# Reading a nanobody interface, side chain by side chain

The target was a pyridoxamine 5'-phosphate oxidase N-terminal domain-containing protein from Actinomycetes.

Target sequence: MLPGLDEATSERAERRLRDEHEIWITTVRADGQPQASPVGFLWDGAAFLVLSRPGTPKVRNLTDNAKVALHLDLDRESEDGSVLTLEGVALLDAEPLGTDESAAYVDKYRDVIQGAGLTEEELFAEFSSVVRVRPTRVRFH

Starting nanobody, numbered sequentially along the chain: QLQLVESGGGLVQAGGSMRLSCAASRNDDNVVYGWHRQAPGKQRELVAKILSTLLKYADSVKGRFTISRDNTKNTVYLQMNSLKVEDTAVYYCAAYHLNTIEQYWGQGTQVTVSS

Backbone model:
Amino acid sequence: MLPGLDEATSERAERRLRDEHEIWITTVRADGQPQASPVGFLWDGAAFLVLSRPGTPKVRNLTDNAKVALHLDLDRESEDGSVLTLEGVALLDAEPLGTDESAAYVDKYRDVIQGAGLTEEELFAEFSSVVRVRPTRVRFH
Amino acid sequence: QLQLVESGGGLVQAGGSMRLSCAASRNDDNVVYGWHRQAPGKQRELVAKILSTLLKYADSVKGRFTISRDNTKNTVYLQMNSLKVEDTAVYYCAAYHLNTIEQYWGQGTQVTVSS
């Protein structure tokens, strides 16, 4: 359940997180400059899993500042929640993905992985930086 | 969206070399770039793909073709060496987003290998 939302509202927001394939993550450089980039993600009911290539700006920025923002694209066709923005705390996780997490990520992105002609092994070898984000504040309206 | 523009095709003798270029309209780290080709009367087939350091090649071109990417120019290259008449085809640049199901294709460039 997302923090600060009632159960019905949280379920609608969590449905978007399950269904949508792209989220924007904003991280902050050491000099204070925010940088936003689109990423794939998995919402597990408590935290976001984001897989990134090592050495990218988002990964470097997290070394010095764990505070992040996340947002989905606007859903202008929605009658009851076009904007979903989140604040959170990110962790660069040194532990490998669990088997259930790997399977869930592949299940969500199966058509994309197959269309790109990659194996699961190739994907996880390239996107080997594991970022976990725990939301601390959510706005859904 | 992502636009792809191929260049570098033309006529080349068998045994020769040619480099194709694909200019992408933006830099995006979550994209698999590829080269496909379609010979007359045949289905379009994969030639090579690149994602960061991961490289894949069709068996028919291994050892002869090299795919590479220059991120400073947002350009993907296909270096084709030891060309054969059967390499004659229209070559297409493609991009596959790993965050979405979207695929993007260039217009194609003709490569003709003469004996």

All structures and binding effects here were predicted from computer-built interfaces, and none was measured.

## CDR1 and the far end of CDR2

In silico, the first change, N30F, lowered affinity for the target, so the starting design remained the running best. The binder's Asn30 had hydrogen-bonded to the backbone of target Pro38 and rested against target Phe127. A phenylalanine side chain cannot make that bond and may have been too bulky, though the variant gave no reliable pose to inspect.

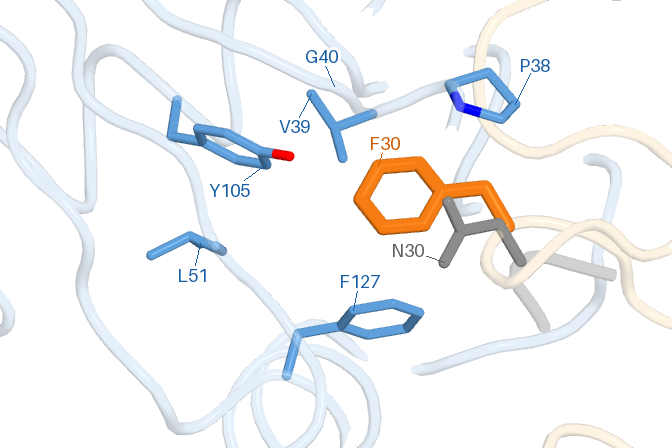
N30F, with the old side chain in gray, the new one in orange, and target residues including Pro38 and Phe127 in blue. Throughout, dashed lines are the polar contacts of just the one model drawn; some don't hold up in repeat predictions, and the text doesn't count them.

Predicted binding after K56H was weaker. The binder's Lys56 had formed a salt bridge with target Glu122 and a hydrogen bond to the backbone of target Gly117. Histidine could not be placed with confidence, but being shorter and mostly neutral, it probably served neither partner as well.

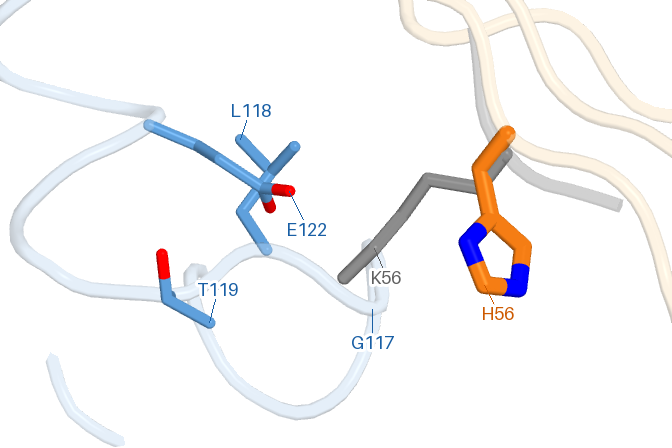
K56H beside target Gly117, Leu118, Thr119 and Glu122.

With V32S, the modelled interface was likely far worse than that of the running best. The binder's Val32 had sat against target Ala116 and Leu118. No dependable pose emerged for serine, whose small, polar side chain was presumably a poor cover for these two hydrophobic residues.

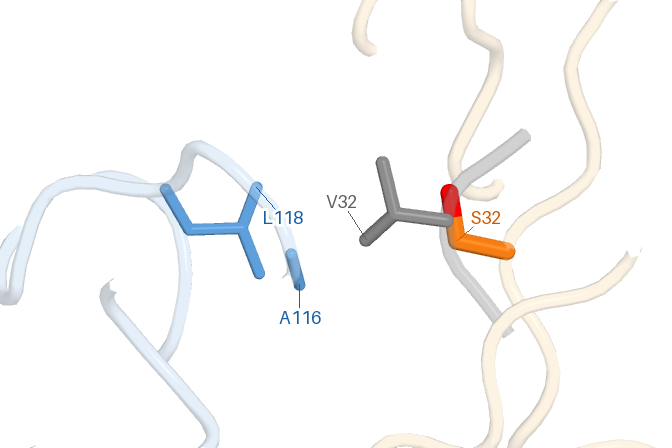
V32S beside target Ala116 and Leu118.

Combining V32Y, S52G and L54Y greatly reduced predicted binding. Besides the hydrophobic contacts of binder Val32, this put two CDR2 positions at stake: Ser52 had hydrogen-bonded to target Arg53 and Glu126, and Leu54 had lain against target Glu122 and Glu126. Two large rings and a missing hydroxyl could all have disturbed the fit, but the new geometry was uncertain and no single change could be blamed.

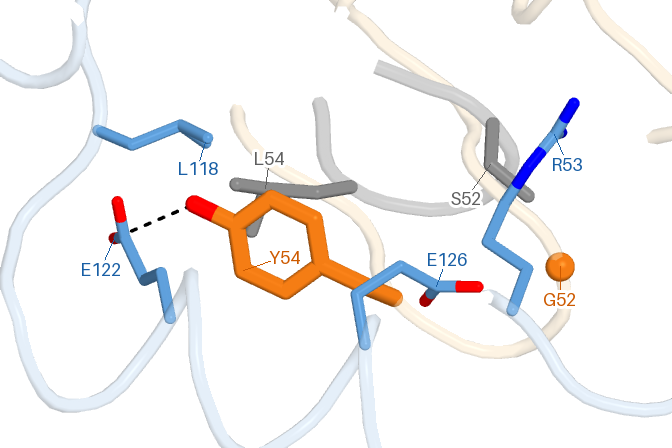
L54Y and S52G with target Arg53, Leu118, Glu122 and Glu126.

K56N was expected to lower affinity. Asparagine, whose placement stayed unresolved, can donate hydrogen bonds but lacks the reach and charge that binder Lys56 had offered target Gly117 and Glu122. Together with the histidine trial, this suggested a preference for a long, positive side chain.

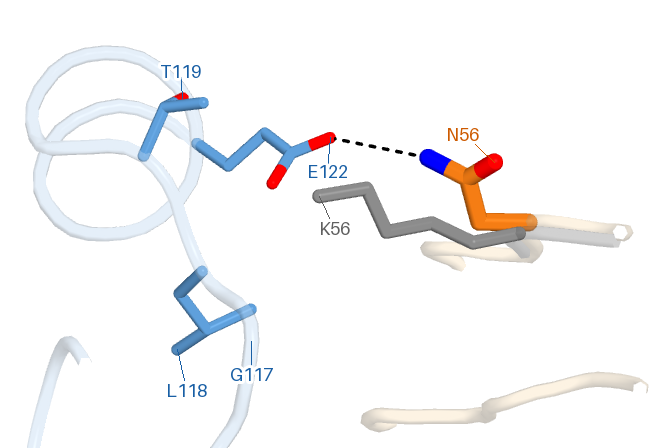
K56N beside target Gly117, Leu118, Thr119 and Glu122.

## CDR3 and its partners in CDR2

Computed binding after L98M was about the same. The binder's Leu98 had touched target Val112, Leu118 and Phe127, and methionine kept the last two while trading Val112 for Ala116. This patch apparently accepted either of two similarly sized hydrophobic side chains. With nothing gained, leucine stayed.

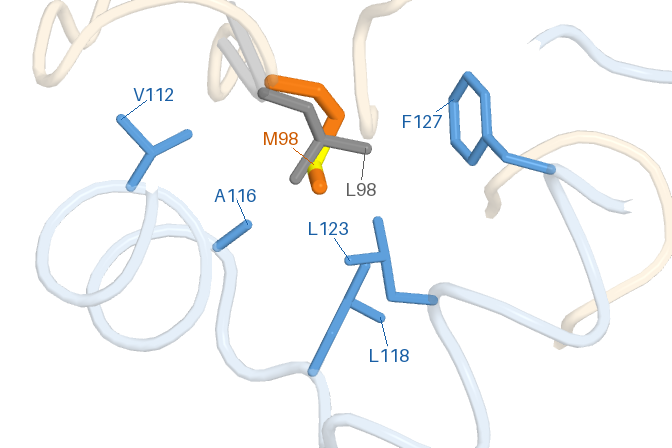
L98M among target Val112, Ala116, Leu118, Leu123 and Phe127.

The interface predicted for L54Y, Y96V and H97M together was likely far worse than the running best's. In the binder, Leu54 had contacted target Glu122 and Glu126, Tyr96 had covered target Gly115 and Ala116, and His97 had only grazed target Val112. Glycine and alanine leave a shallow surface that a ring may cover better than valine can. That remained an inference, given simultaneous changes and no trustworthy pose.

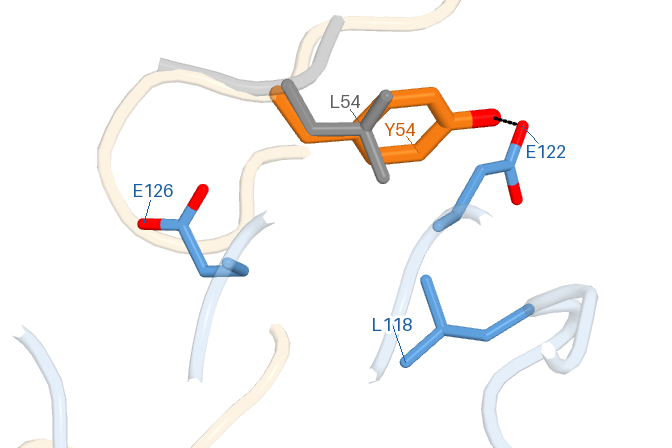
L54Y beside target Leu118, Glu122 and Glu126.

The N99E variant reduced predicted binding. The binder's Asn99 had nestled against target Glu22 and Val39, hydrogen-bonding to Glu22 and the backbone of target Gly40. Where glutamate would sit was unclear, but it gives up the amide's hydrogen-bond donor and probably brought a negative charge close to another.

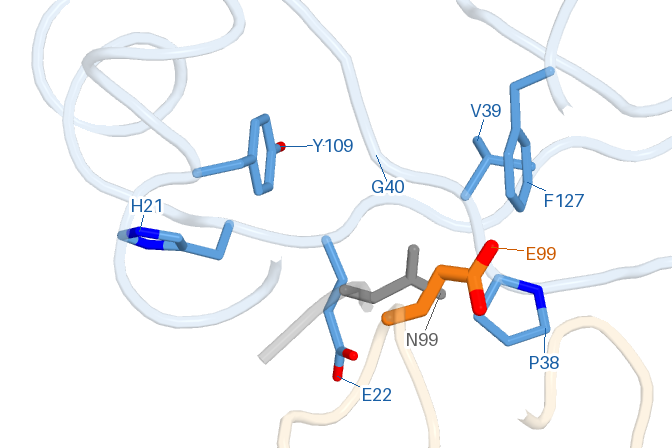
N99E with target residues including Glu22, Val39 and Gly40.

In silico, L51V, Y96H and N99D together lowered affinity sharply. The binder's Leu51 had leaned on target Glu126 and Phe127, Tyr96 on target Gly115 and Ala116, and Asn99 had bonded to target Glu22. The variant had no convincing pose. Smaller side chains may have loosened the packing, and aspartate may have repelled Glu22, but the trial could not separate these effects.

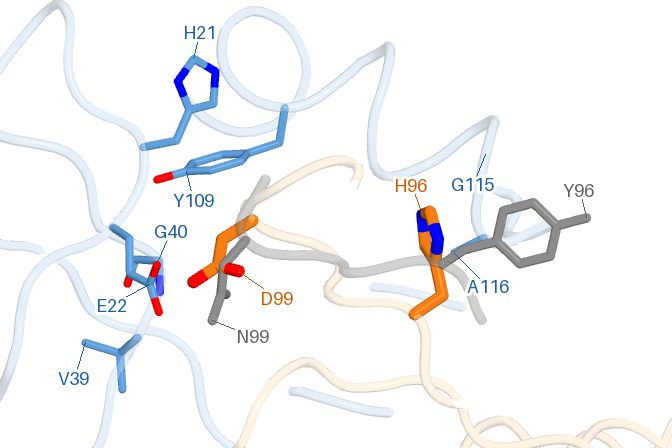
N99D and Y96H with target residues including Glu22, Gly40, Gly115 and Ala116.

## CDR2 around target Arg53 and Glu126

Predicted binding after S52R was far weaker. The binder's small Ser52 had bridged opposite charges, hydrogen-bonding to both target Arg53 and Glu126. An arginine might in principle pair with the glutamate, but no reliable arrangement was found. Crowding and repulsion from the target's own arginine were plausible causes.

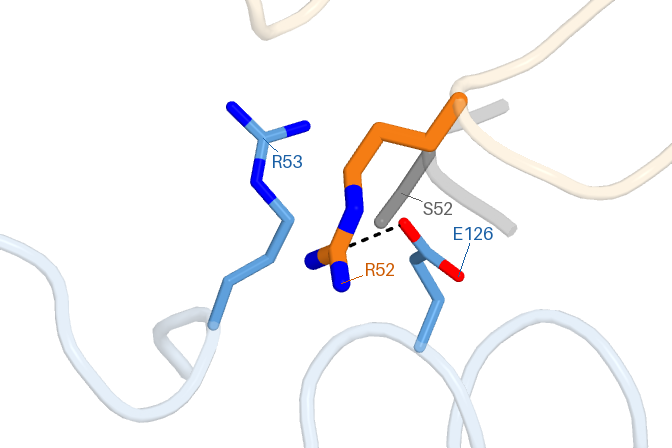
S52R beside target Arg53 and Glu126.

With L51F, T53S and Q103A, the computed interface was likely worse than that of the running best. The binder's Leu51 had met target Glu126 and Phe127, its Thr53 had hydrogen-bonded to Glu126, and its Gln103 had only brushed target Gly115. A rigid ring may have fitted less well than leucine, although the new contacts were uncertain and either other change could have contributed.

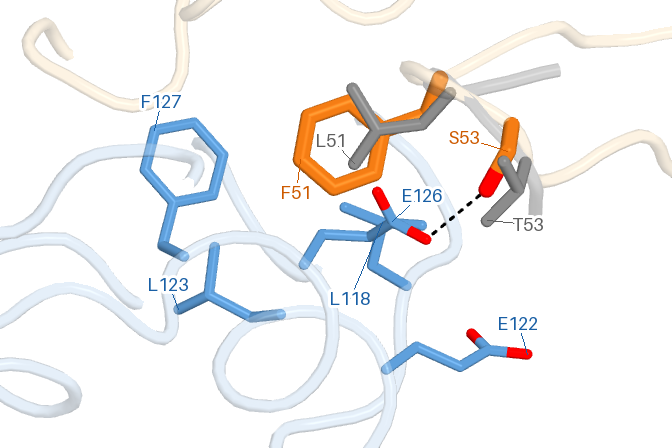
L51F and T53S with target residues including Glu126 and Phe127.

T53G reduced modelled binding. It removed the side chain from binder Thr53, a hydrogen-bond partner of target Glu126, and left the pose in doubt. Glycine makes a backbone more flexible, so the cost may have come from loosening the turn that faced this glutamate.

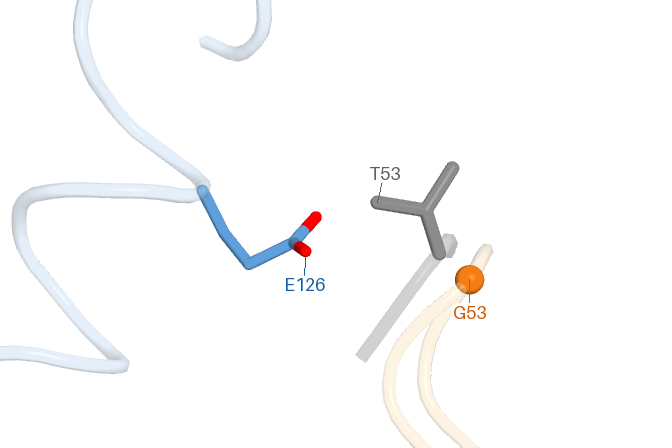
T53G beside target Glu126.

Together, L51I, L54E and Y96V were predicted to lower affinity. The binder's Leu54 had rested on target Glu122 and Glu126, a probably unwelcoming place for another negative charge. The other changes reshaped the side chain facing target Phe127 and removed the ring over target Gly115 and Ala116. No firm pose was obtained, and each change's share of the loss was unknown.

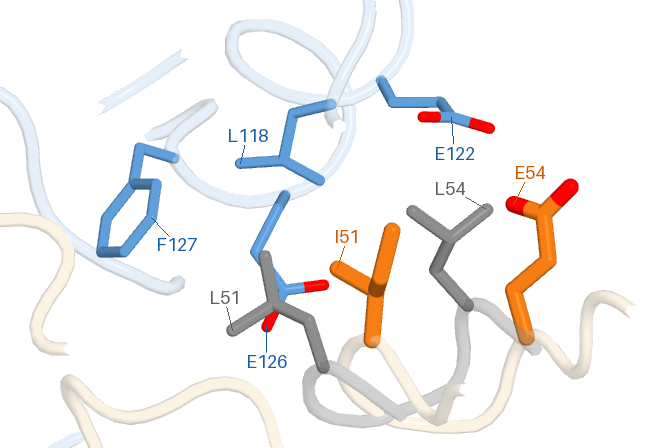
L51I and L54E with target Leu118, Glu122, Glu126 and Phe127.

Predicted binding after S52N was stronger, and this variant became the running best. Like serine, the binder's Asn52 hydrogen-bonded to target Arg53 and Glu126 and lay against Arg53. The difference appeared next door, where binder Thr53 gained a backbone hydrogen bond to Glu126. The compact, neutral amide may have kept both partners while settling the loop into a better position.

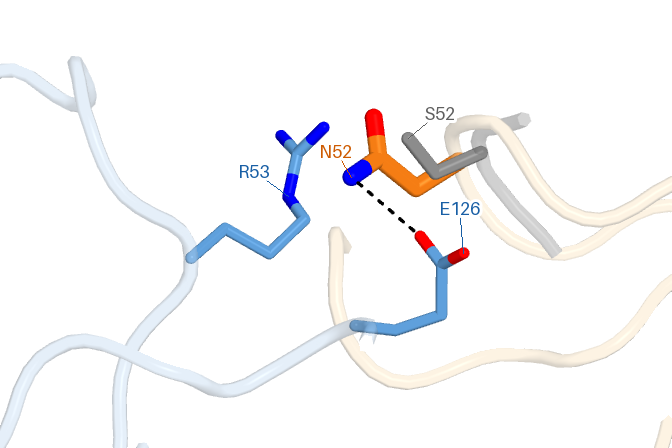
S52N beside target Arg53 and Glu126.

## CDR3 and the neighboring loops

With H97Y added, the modelled interface was likely better than that of the running best, and the change was carried forward alongside S52N. The binder's His97 had made only glancing contact with target Glu22 and Val112, and tyrosine merely skimmed Val112. These contacts did not explain the gain.

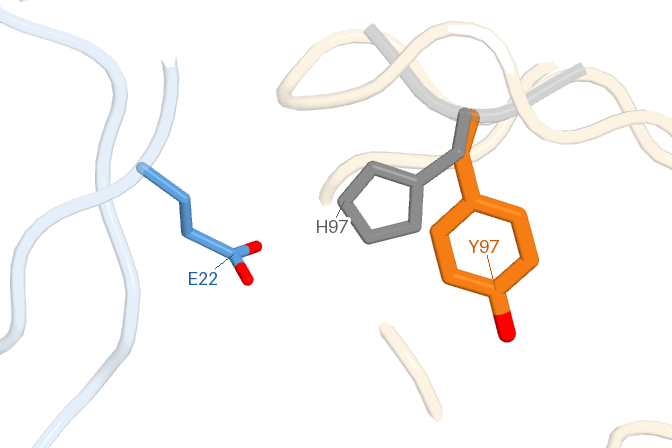
H97Y beside target Glu22.

The combination of D29W, V32W and N99F greatly reduced predicted binding and was not kept. The binder's Asp29 had formed a salt bridge with target Arg53, its Val32 had fitted against target Ala116 and Leu118, and its Asn99 had hydrogen-bonded to target Glu22 and Gly40. The large aromatic replacements could not be positioned reliably. As a group, they probably sacrificed polar pairings and crowded the interface.

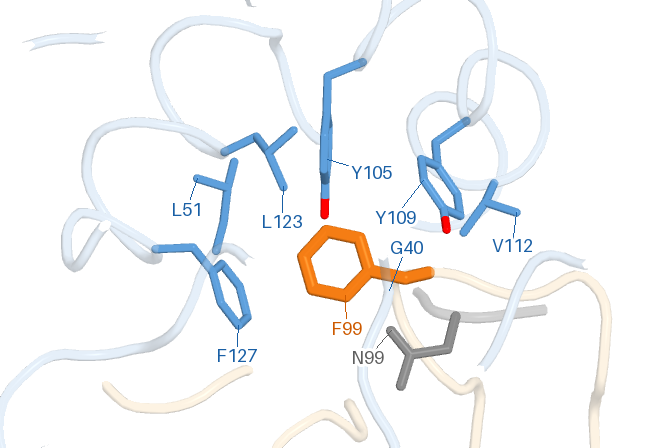
N99F with target residues including Gly40, Tyr109, Val112 and Phe127.

In silico, T53K, Y96F and I101G together raised affinity, and all were kept. The binder's Lys53 bonded to target Glu126 through its backbone, with no salt bridge seen. Its Phe96 still covered target Gly115 and Ala116 and also reached target Val112, which binder Ile101 had pressed against and Gly101 hardly touched.

Contacts shifted elsewhere too. The binder's Tyr97 now lay against target Glu22 and hydrogen-bonded to it. On the other hand, binder Asn30 lost its bond to target Pro38, binder Val32 left target Ala116 and Leu118, and Arg69 of the nanobody framework came near the like-charged target Arg53. The nanobody may have reseated itself for a net gain, which could not be credited to any one change.

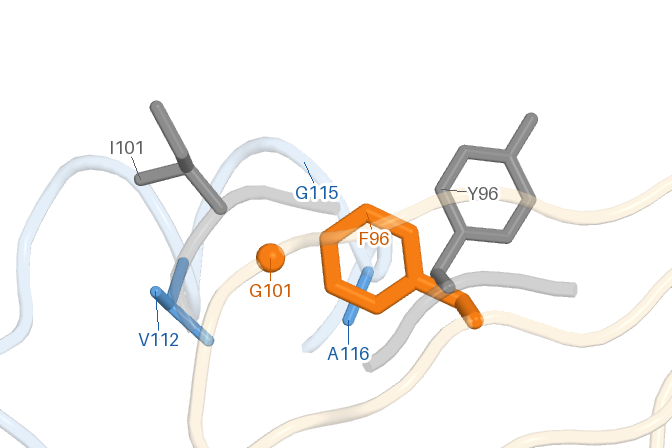
Y96F and I101G with target Val112, Gly115 and Ala116.

## The whole interface

The best design overall carried S52N, T53K, Y96F, H97Y and I101G. It was predicted to bind far better than the start, with moderate confidence in the modelled interface.

Final sequence: QLQLVESGGGLVQAGGSMRLSCAASRNDDNVVYGWHRQAPGKQRELVAKILNKLLKYADSVKGRFTISRDNTKNTVYLQMNSLKVEDTAVYYCAAFYLNTGEQYWGQGTQVTVSS

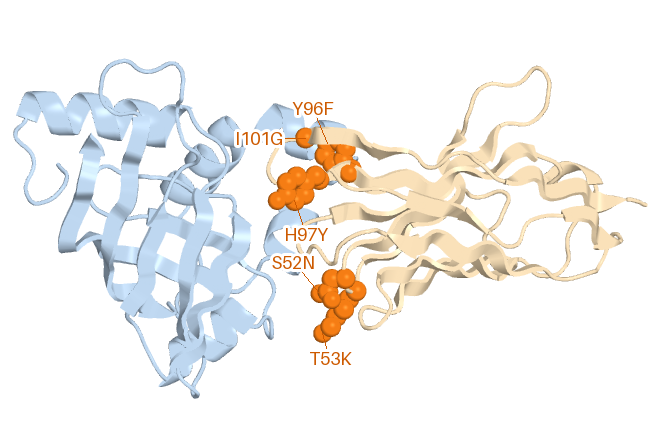
The final complex, with the target in pale blue, the binder in pale orange, and side chains that differ from the start as orange spheres.

In CDR2, the predictions favored a close match to the target's charged residues. That meant a compact, neutral hydrogen-bonder at binder position 52, with asparagine ahead of serine, between target Arg53 and Glu126, and a long, positive Lys56 for target Glu122. Binder position 53 could hold Glu126 through its backbone. Leucines at 51 and 54 supplied packing, although their replacements were tested only in combinations.

In CDR3, the favored designs covered the target's hydrophobic patch with tyrosine or phenylalanine at 96 and leucine at 98, where methionine did about as well. They met target Glu22 with neutral hydrogen-bond donors, Asn99 and Tyr97. In CDR1, Asp29 ended up paired with target Arg53 and Lys58, and Asn30 stayed against target Phe127. Valine was much preferred to serine at binder position 32, even though its packing was absent from the final model.

The predictions argued against giving the binder an arginine at 52, an acid at 99, a glycine at 53, a shorter neutral residue at 56 or a phenylalanine at 30. Variants that added several large rings at once also fared poorly, so the modelled preference was for matching size and charge to each part of the target's surface.